The target was a prophage protein from Bacillota, possibly a single domain of it.

Target sequence: MLKVNGVVIATPKTFKVTISDLDGESNRNAKGELIRDRIAVKRKLECEWPPLTMAEISAILQAVKDIYFQVEYPDPMEGTMVTKTFYVGDRTSPMYRNNNGNILWEGLSMNFIEK

Starting minibinder sequence: SNKSKKLKEEEEELQKEATEILDKLINILNEAIANGNEKDEEVQEKAMKLFEAWVKVQEPLSKVIEAED

Backbone model:
């Protein structure tokens, strides 16, 4: 249940949110307590899709055509749907298969990296 | 800085290339659907090569983005 720029795309079979802390210098105060200087928190969305029809995969590609795009997704840290801006990082090339007269594309995956 | 400007120009060119590949790929897929040509091997091979090209553009793009820091 993902929306890209407000458009629902095919549901991934695997969806994973990775949250990366970008920390600055870590110091200890006079009491020995660790003080972390957090610069940024960034999300990575790892998406793998089931076999897709040509229409479904075309819609996904159309949705991510712009360099930056907004994704609405369930964020486990927030416990709710959030919208953030992403770009496509790592991606795989799917392979087509004729399944009883229907062409299906298998093996599409993309990572969405927060801007 | 001239270095930072060069890197942003290089990133922009690579991002434009990736977008152009996606445009061609989307057009091929949509035309095949509209014309009922999904089973055409030439259509499928062309789409697959464009998918591969789209994947290949990520490597130099990632390097440029990392260098911009």
């Amino acid at each position: 249940m993902l929306k890209v720029n407000g458009v629902v795309i095919a549901t991934p079979k695997t969806f994973k949110v990775t949250i990366s802390d970008l920390d600055g210098e870590s110091n200890r105060n006079a009491k020995g307590e660790l003080i972390r200087d957090r610069i940024a928190v960034k999300r990575k969305l790892e998406c793998e899709w089931p076999p897709l029809t040509m229409a479904e995969i075309s819609a996904i590609l159309q949705a991510v055509k712009d360099i930056y795009f907004q994704v609405e997704y369930p964020d486990p840290m927030e416990g709710t749907m959030v919208t953030k801006t992403f770009y496509v990082g790592d991606r795989t090339s799917p392979m087509y298969r004729n399944n009883n007269g229907n062409i299906l594309w298998e093996g599409l995956s993309m990572n969405f990296i927060e801007k | 800085s001239n270095k930072s400007k060069k890197l942003k120009e290089e990133e922009e060119e690579l991002q434009k290339e990736a977008t152009e590949i996606l445009d061609k790929l989307i057009n091929i897929l949509n035309e095949a659907i509209a014309n009922g040509n999904e089973k055409d091997e030439e259509v499928q091979e062309k789409a697959m090569k464009l998918f591969e090209a789209w994947v290949k553009v990520q490597e130099p793009l990632s390097k440029v983005i990392e260098a911009e820091d």

All structures and binding outcomes described here were computed, not measured.

The first variant had glutamine in place of the binder's Leu29, which lay against target Met54 and Ser58, and phenylalanine in place of Glu38, a loop residue also touching Met54. Engineered into the starting design, the pair was predicted to loosen binding greatly. Both kept those contacts, but a polar amide may have suited the greasy methionine poorly, or the ring may have crowded the loop.

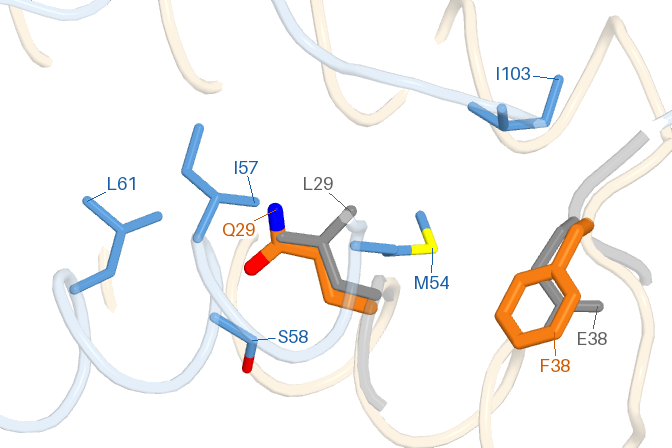
Glutamine at binder position 29 and phenylalanine at 38 near target Met54 and Ser58, with old side chains gray, new ones orange and target residues blue. These views use one predicted model apiece and draw its polar contacts as dashes; the text follows the consensus of the predictions, so the two can differ.

Next came glutamate in place of Val55 and phenylalanine in place of Gln58, on the binder's second helix. The valine had touched target Arg91, Thr92 and Ser93, and the glutamine Asp90 and Arg91. Predicted recognition of the target was about equal to that of the starting design. The glutamate added a hydrogen bond to the Ser93 backbone while the ring lost Asp90, perhaps an even trade.

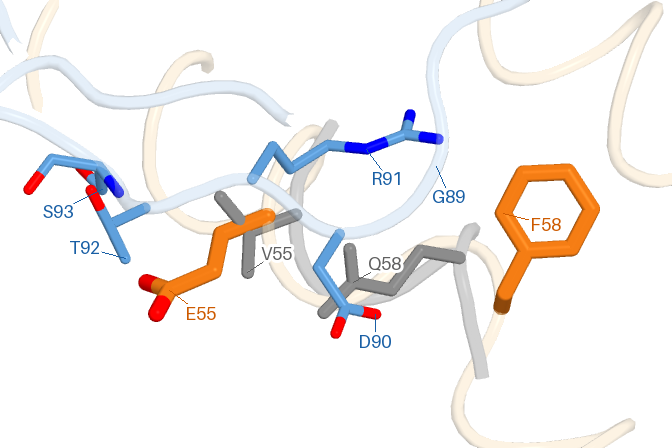
Glutamate at binder position 55 and phenylalanine at 58 beside target Asp90 to Ser93.

Methionine in place of the binder's Phe51 was paired with lysine in place of Gln58. The phenylalanine had sat among target Ile57, Leu61, Ser93, Pro94 and Trp105. The expected effect on affinity was detrimental. Methionine lost Ser93, and lysine lost Asp90 while bonding to Arg91 through the backbone. A flexible chain in the pocket, or a positive charge beside arginine, could have been responsible.

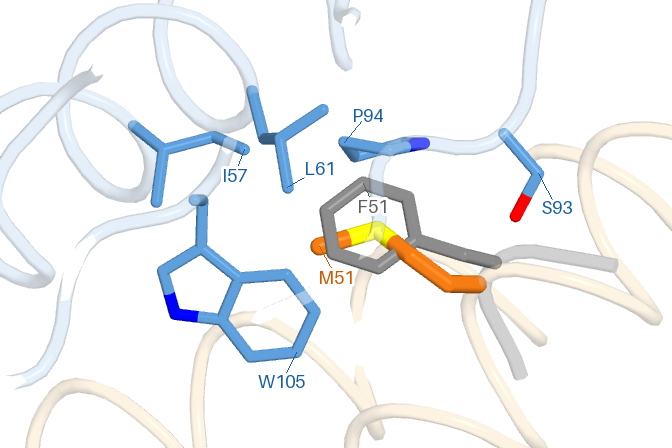
Methionine at binder position 51 among target Ile57, Leu61, Pro94 and Trp105.

Another variant had glutamate in place of the binder's Asp23, which formed a salt bridge with target Lys65, and glutamine in place of Glu38, next to target Met54. Modelled binding stayed about where it was. The glutamine kept its contact and the salt bridge vanished, but binder Thr19 gained a hydrogen bond to the Lys65 backbone, possibly compensating.

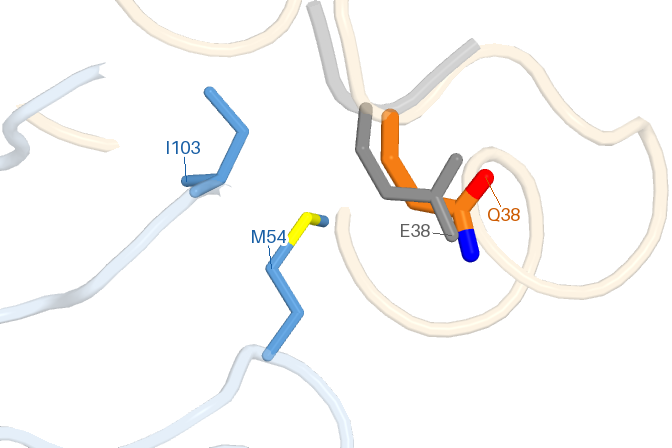
Glutamine at binder position 38 near target Met54 and Ile103.

Valine in place of the binder's Leu29, against target Met54 and Ser58, came with threonine in place of Ile65, which only grazed target Tyr87. Together they were predicted to loosen binding. Both retained their partners, though the shorter, branched valine may have fitted the surface and its own helix less well than leucine.

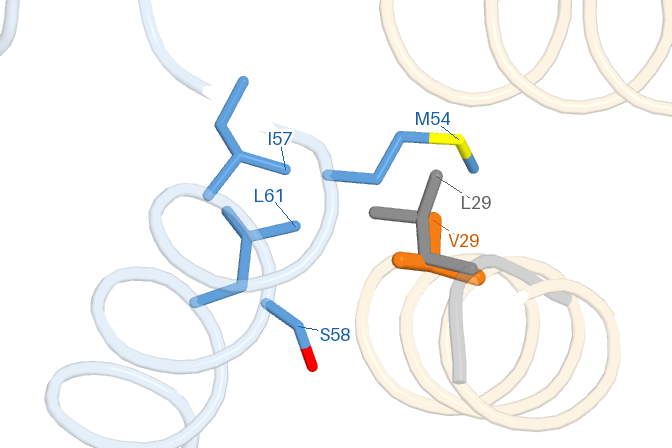
Valine at binder position 29 facing target Met54 and Ser58.

Serine in place of Ala32 and valine in place of Glu52 altered binder residues that just brushed target Met54 and Ser93, respectively. Computed recognition matched that of the working design, still the starting sequence. The new contacts were equally faint, which probably explained the indifference.

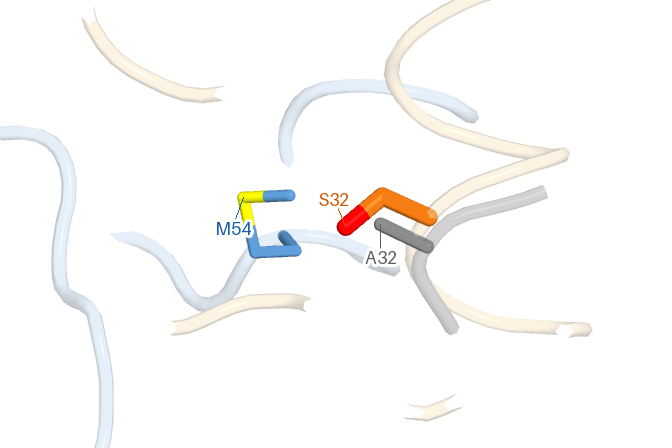
Serine at binder position 32 near target Met54.

The next variant had tryptophan in place of the binder's Gln15, beside target Ile67, and tyrosine in place of Ile33, against target Met54 and Ala55. The predicted effect on affinity was unfavorable. Tryptophan found no additional partner and tyrosine lost Met54, suggesting that the large rings fitted poorly at one or both sites.

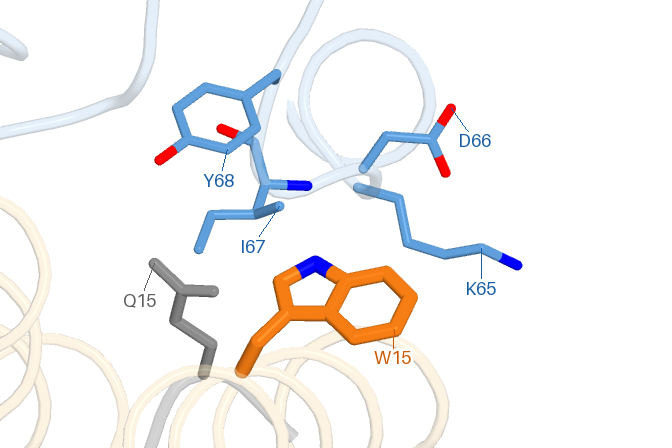
Tryptophan at binder position 15 by the target loop from Lys65 to Tyr68.

Histidine in place of the binder's Gln15, again beside target Ile67, was combined with asparagine in place of Val55, which rested on target Arg91 to Ser93. Modelled binding got better, and this became the working design. Histidine kept Ile67 and hydrogen-bonded to the Lys65 backbone, while asparagine bonded to Arg91, Ser93 and the Thr92 backbone. Both plausibly satisfied exposed polar groups on target loops, though their contributions could not be separated.

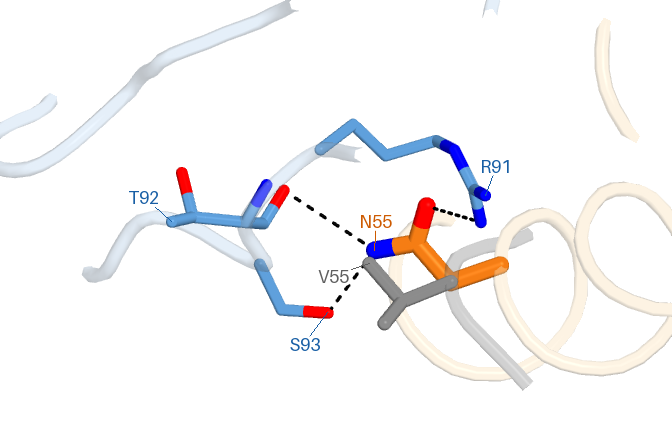
Asparagine at binder position 55 against target Arg91, Thr92 and Ser93.

Tyrosine went in place of the binder's Ala32, barely in reach of target Met54, and phenylalanine in place of Lys39, which touched target Gly101. Engineered into the working design, they weakened predicted binding. Both rings reached Met54, and the phenylalanine also met Ile103 and Trp105. However, binder Glu38 and Gln44 lost Met54, and Gln44 lost its hydrogen bond to Trp105, so the rings may have displaced useful contacts.

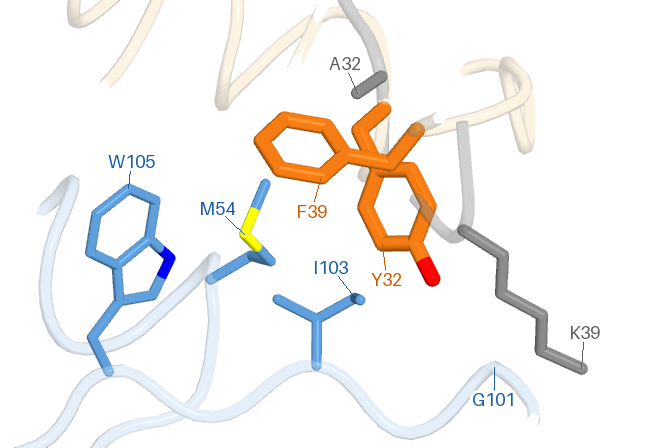
Phenylalanine at binder position 39 and tyrosine at 32 near target Met54, Ile103 and Trp105.

Serine in place of the binder's Glu38, by target Met54, accompanied leucine in place of Phe51, then touching target Ile57, Leu61, Ser93, Pro94 and Leu108. Predicted recognition was on a par with the working design. Serine kept Met54, but leucine touched only Pro94 and Trp105. The contacts did not explain why this cost so little.

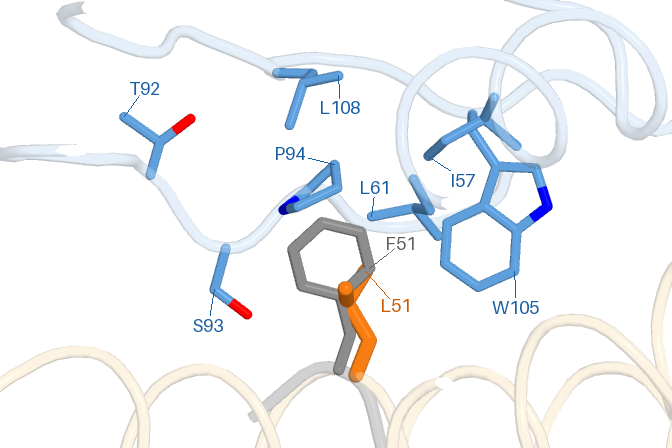
Leucine at binder position 51 near target Pro94 and Trp105.

A further variant had leucine in place of the binder's Gln44 and glutamine in place of Ser62. Gln44 had touched target Met54, Tyr96 and Ile103 and hydrogen-bonded to Trp105, while Ser62 had bonded to the target's Val88 backbone. The expected effect on affinity was beneficial, and both substitutions joined the working design. Leucine lay against Tyr96 and Ile103, probably a better match for that hydrophobic patch. The longer glutamine reached Gly89 and hydrogen-bonded to Arg91, so either could have supplied the gain.

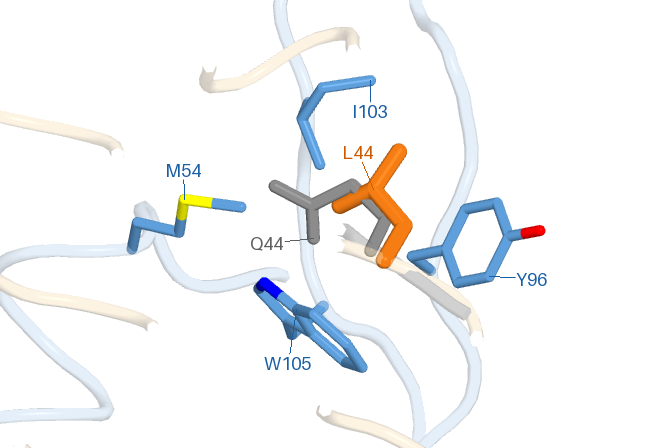
Leucine at binder position 44 beside target Tyr96 and Ile103.

Phenylalanine in place of the binder's Leu44, on target Tyr96 and Ile103, was tried with tryptophan in place of Asn55, which bonded to target Arg91 through Ser93. Computed binding got much worse. Phenylalanine added Met54 and Trp105, but tryptophan gave up the hydrogen bonds to Thr92 and Ser93, and binder Glu38, Lys39 and Phe51 each lost a contact. Excess bulk was a likely cause.

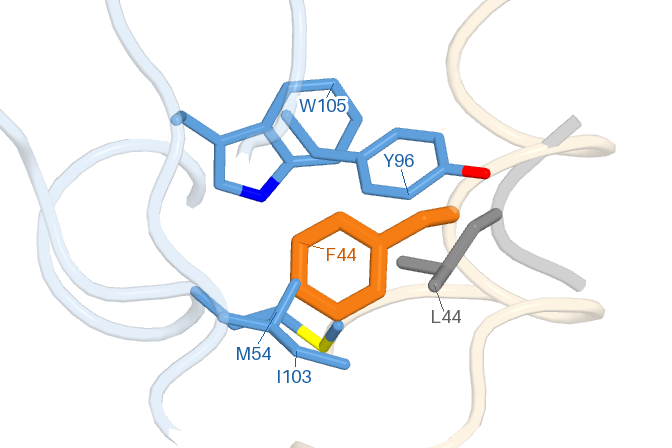
Phenylalanine at binder position 44 among target Met54, Tyr96, Ile103 and Trp105.

Tryptophan in place of the binder's Phe51, in the pocket by target Leu61 and Pro94, came with leucine in place of Gln62, which touched target Gly89 and bonded to Arg91. The pair was predicted to loosen binding. Tryptophan gained no partners, and leucine exchanged the Arg91 bond for contact with Tyr87. Binder His15 and Glu45 also lost hydrogen bonds, perhaps because the larger ring shifted the helices.

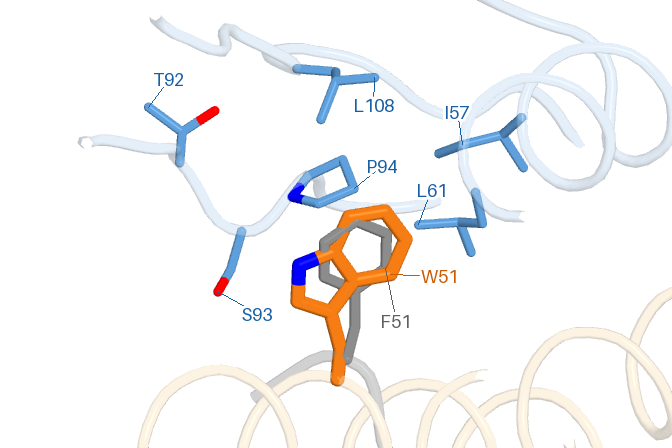
Tryptophan at binder position 51 among target Ile57, Leu61, Ser93, Pro94 and Leu108.

Methionine in place of the binder's Glu11, against target Ile67, was paired with aspartate in place of Glu52, which skimmed target Ser93. Modelled recognition was about equal to that of the working design. Methionine kept Ile67 and aspartate hydrogen-bonded to Ser93, but these sites were probably too peripheral to matter much.

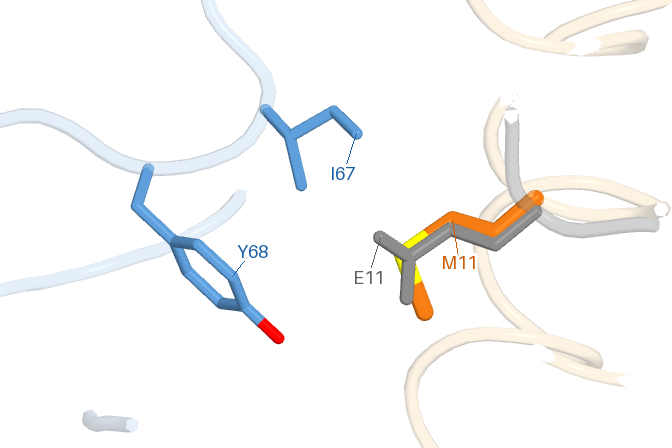
Methionine at binder position 11 near target Ile67 and Tyr68.

Serine in place of the binder's Glu38, by target Met54, returned with leucine in place of Ile65, which now lay against target Ile67, Tyr68 and Tyr87. No real effect on affinity was expected. Serine made only faint contact, while leucine lost Tyr68 but kept the other two, apparently preserving enough hydrophobic cover.

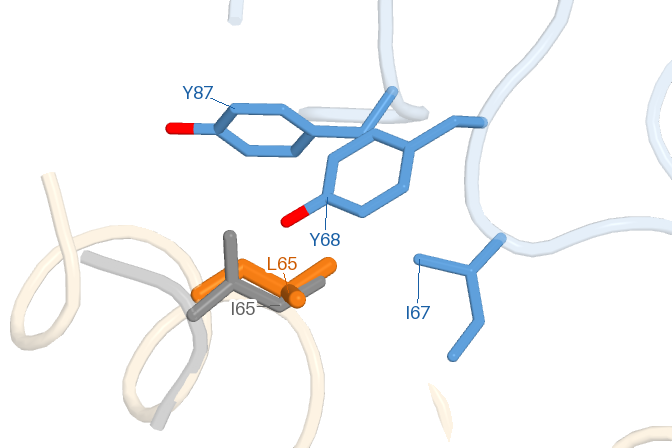
Leucine at binder position 65 near target Ile67, Tyr68 and Tyr87.

Another variant had aspartate in place of the binder's Leu22, against target Leu61 and Lys65, and arginine in place of Gln62, the partner of target Gly89 and Arg91. Predicted binding got worse. Aspartate scarcely reached either of leucine's partners, and arginine formed a salt bridge with Asp90 but sat close to the like-charged Arg91. Lost hydrophobic contact, repulsion or both may have outweighed the new bridge.

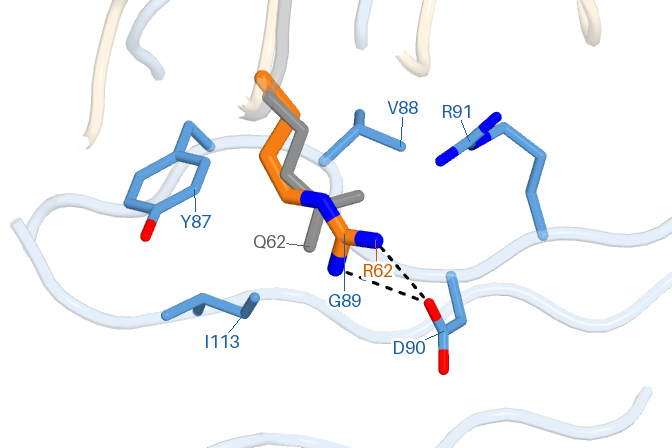
Arginine at binder position 62 beside target Tyr87, Gly89, Asp90 and Arg91.

Valine in place of the binder's Leu22, on target Leu61 and Lys65, was combined with tyrosine in place of the binder's own Leu61, which had no steady target contact. In the working design, they were predicted to weaken binding greatly. Valine kept both partners and tyrosine reached target Tyr87, but binder Glu11, His15 and Thr19 lost contacts with target Ile67 or Lys65. The first helix may have been unseated from that loop.

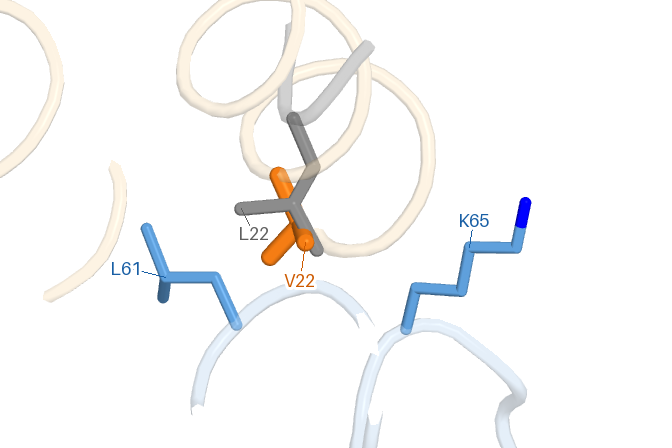
Valine at binder position 22 facing target Leu61 and Lys65.

Alanine in place of the binder's Ile33, against target Met54 and Ala55, came with threonine in place of Asn55, bonded to target Arg91 through Ser93. Computed recognition was about the same as in the working design. Alanine kept only Ala55, while threonine touched Arg91 and Ser93 and retained just the backbone hydrogen bond to Arg91. Asparagine's fuller network thus seemed dispensable, although new contacts from binder Leu29 and Ala32 may have compensated.

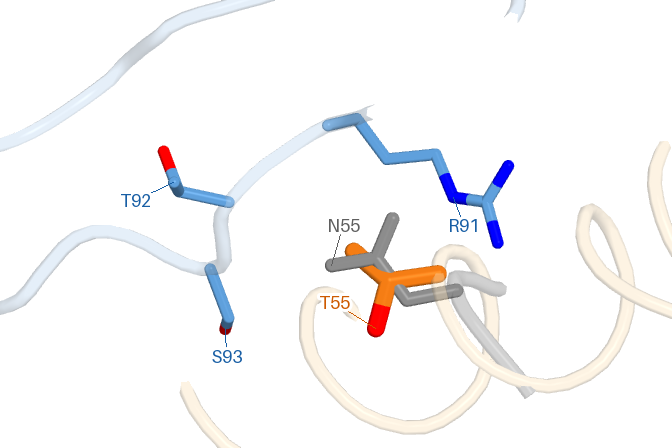
Threonine at binder position 55 beside target Arg91, Thr92 and Ser93.

The best design overall carried histidine in place of Gln15, leucine in place of Gln44, asparagine in place of Val55 and glutamine in place of Ser62. It was predicted to bind far better than the starting design, with a confidently modelled interface.

Final sequence: SNKSKKLKEEEEELHKEATEILDKLINILNEAIANGNEKDEEVLEKAMKLFEAWNKVQEPLQKVIEAED

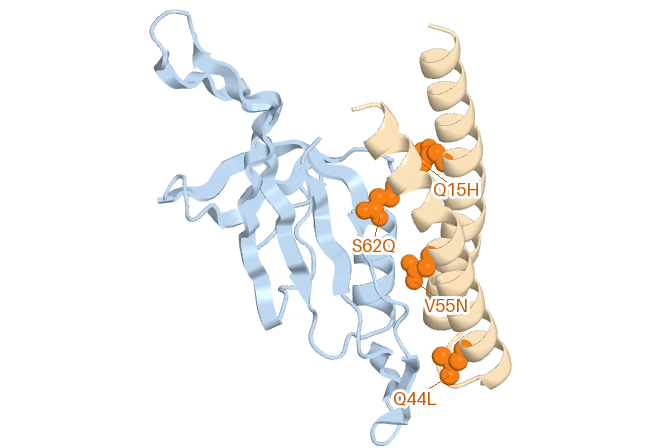
The final complex, with the target pale blue, the binder pale orange and side chains that differ from the start as orange spheres.

The predictions favored hydrophobic side chains of moderate size at the center, although paired substitutions left every single-position preference an inference. On the binder's first helix, that meant leucines at 22 and 29 against the target surface around Met54, Leu61 and Lys65. On the second, it meant leucine at 44 against target Tyr96 and Ile103, phenylalanine or leucine at 51 by Pro94, and isoleucine or leucine at 65 near Tyr87. Binder Ile26, Met48 and Trp54 also lined the interface but were never varied.

At the target's loops, the predictions favored neutral polar binder residues: histidine at 15 for the Lys65 backbone, asparagine or threonine at 55 for Arg91 to Ser93, and glutamine at 62 for Arg91. Binder positions 11, 23 and 52 tolerated the changes tried, as did 38 when it stayed polar. Predicted binding fell in variants that shortened the binder's Leu22 or Leu29 or made them polar, put positive charge beside target Arg91, or placed bulky rings at binder positions 15, 32, 33, 38, 39, 44, 55 or 61, even when those rings added contacts.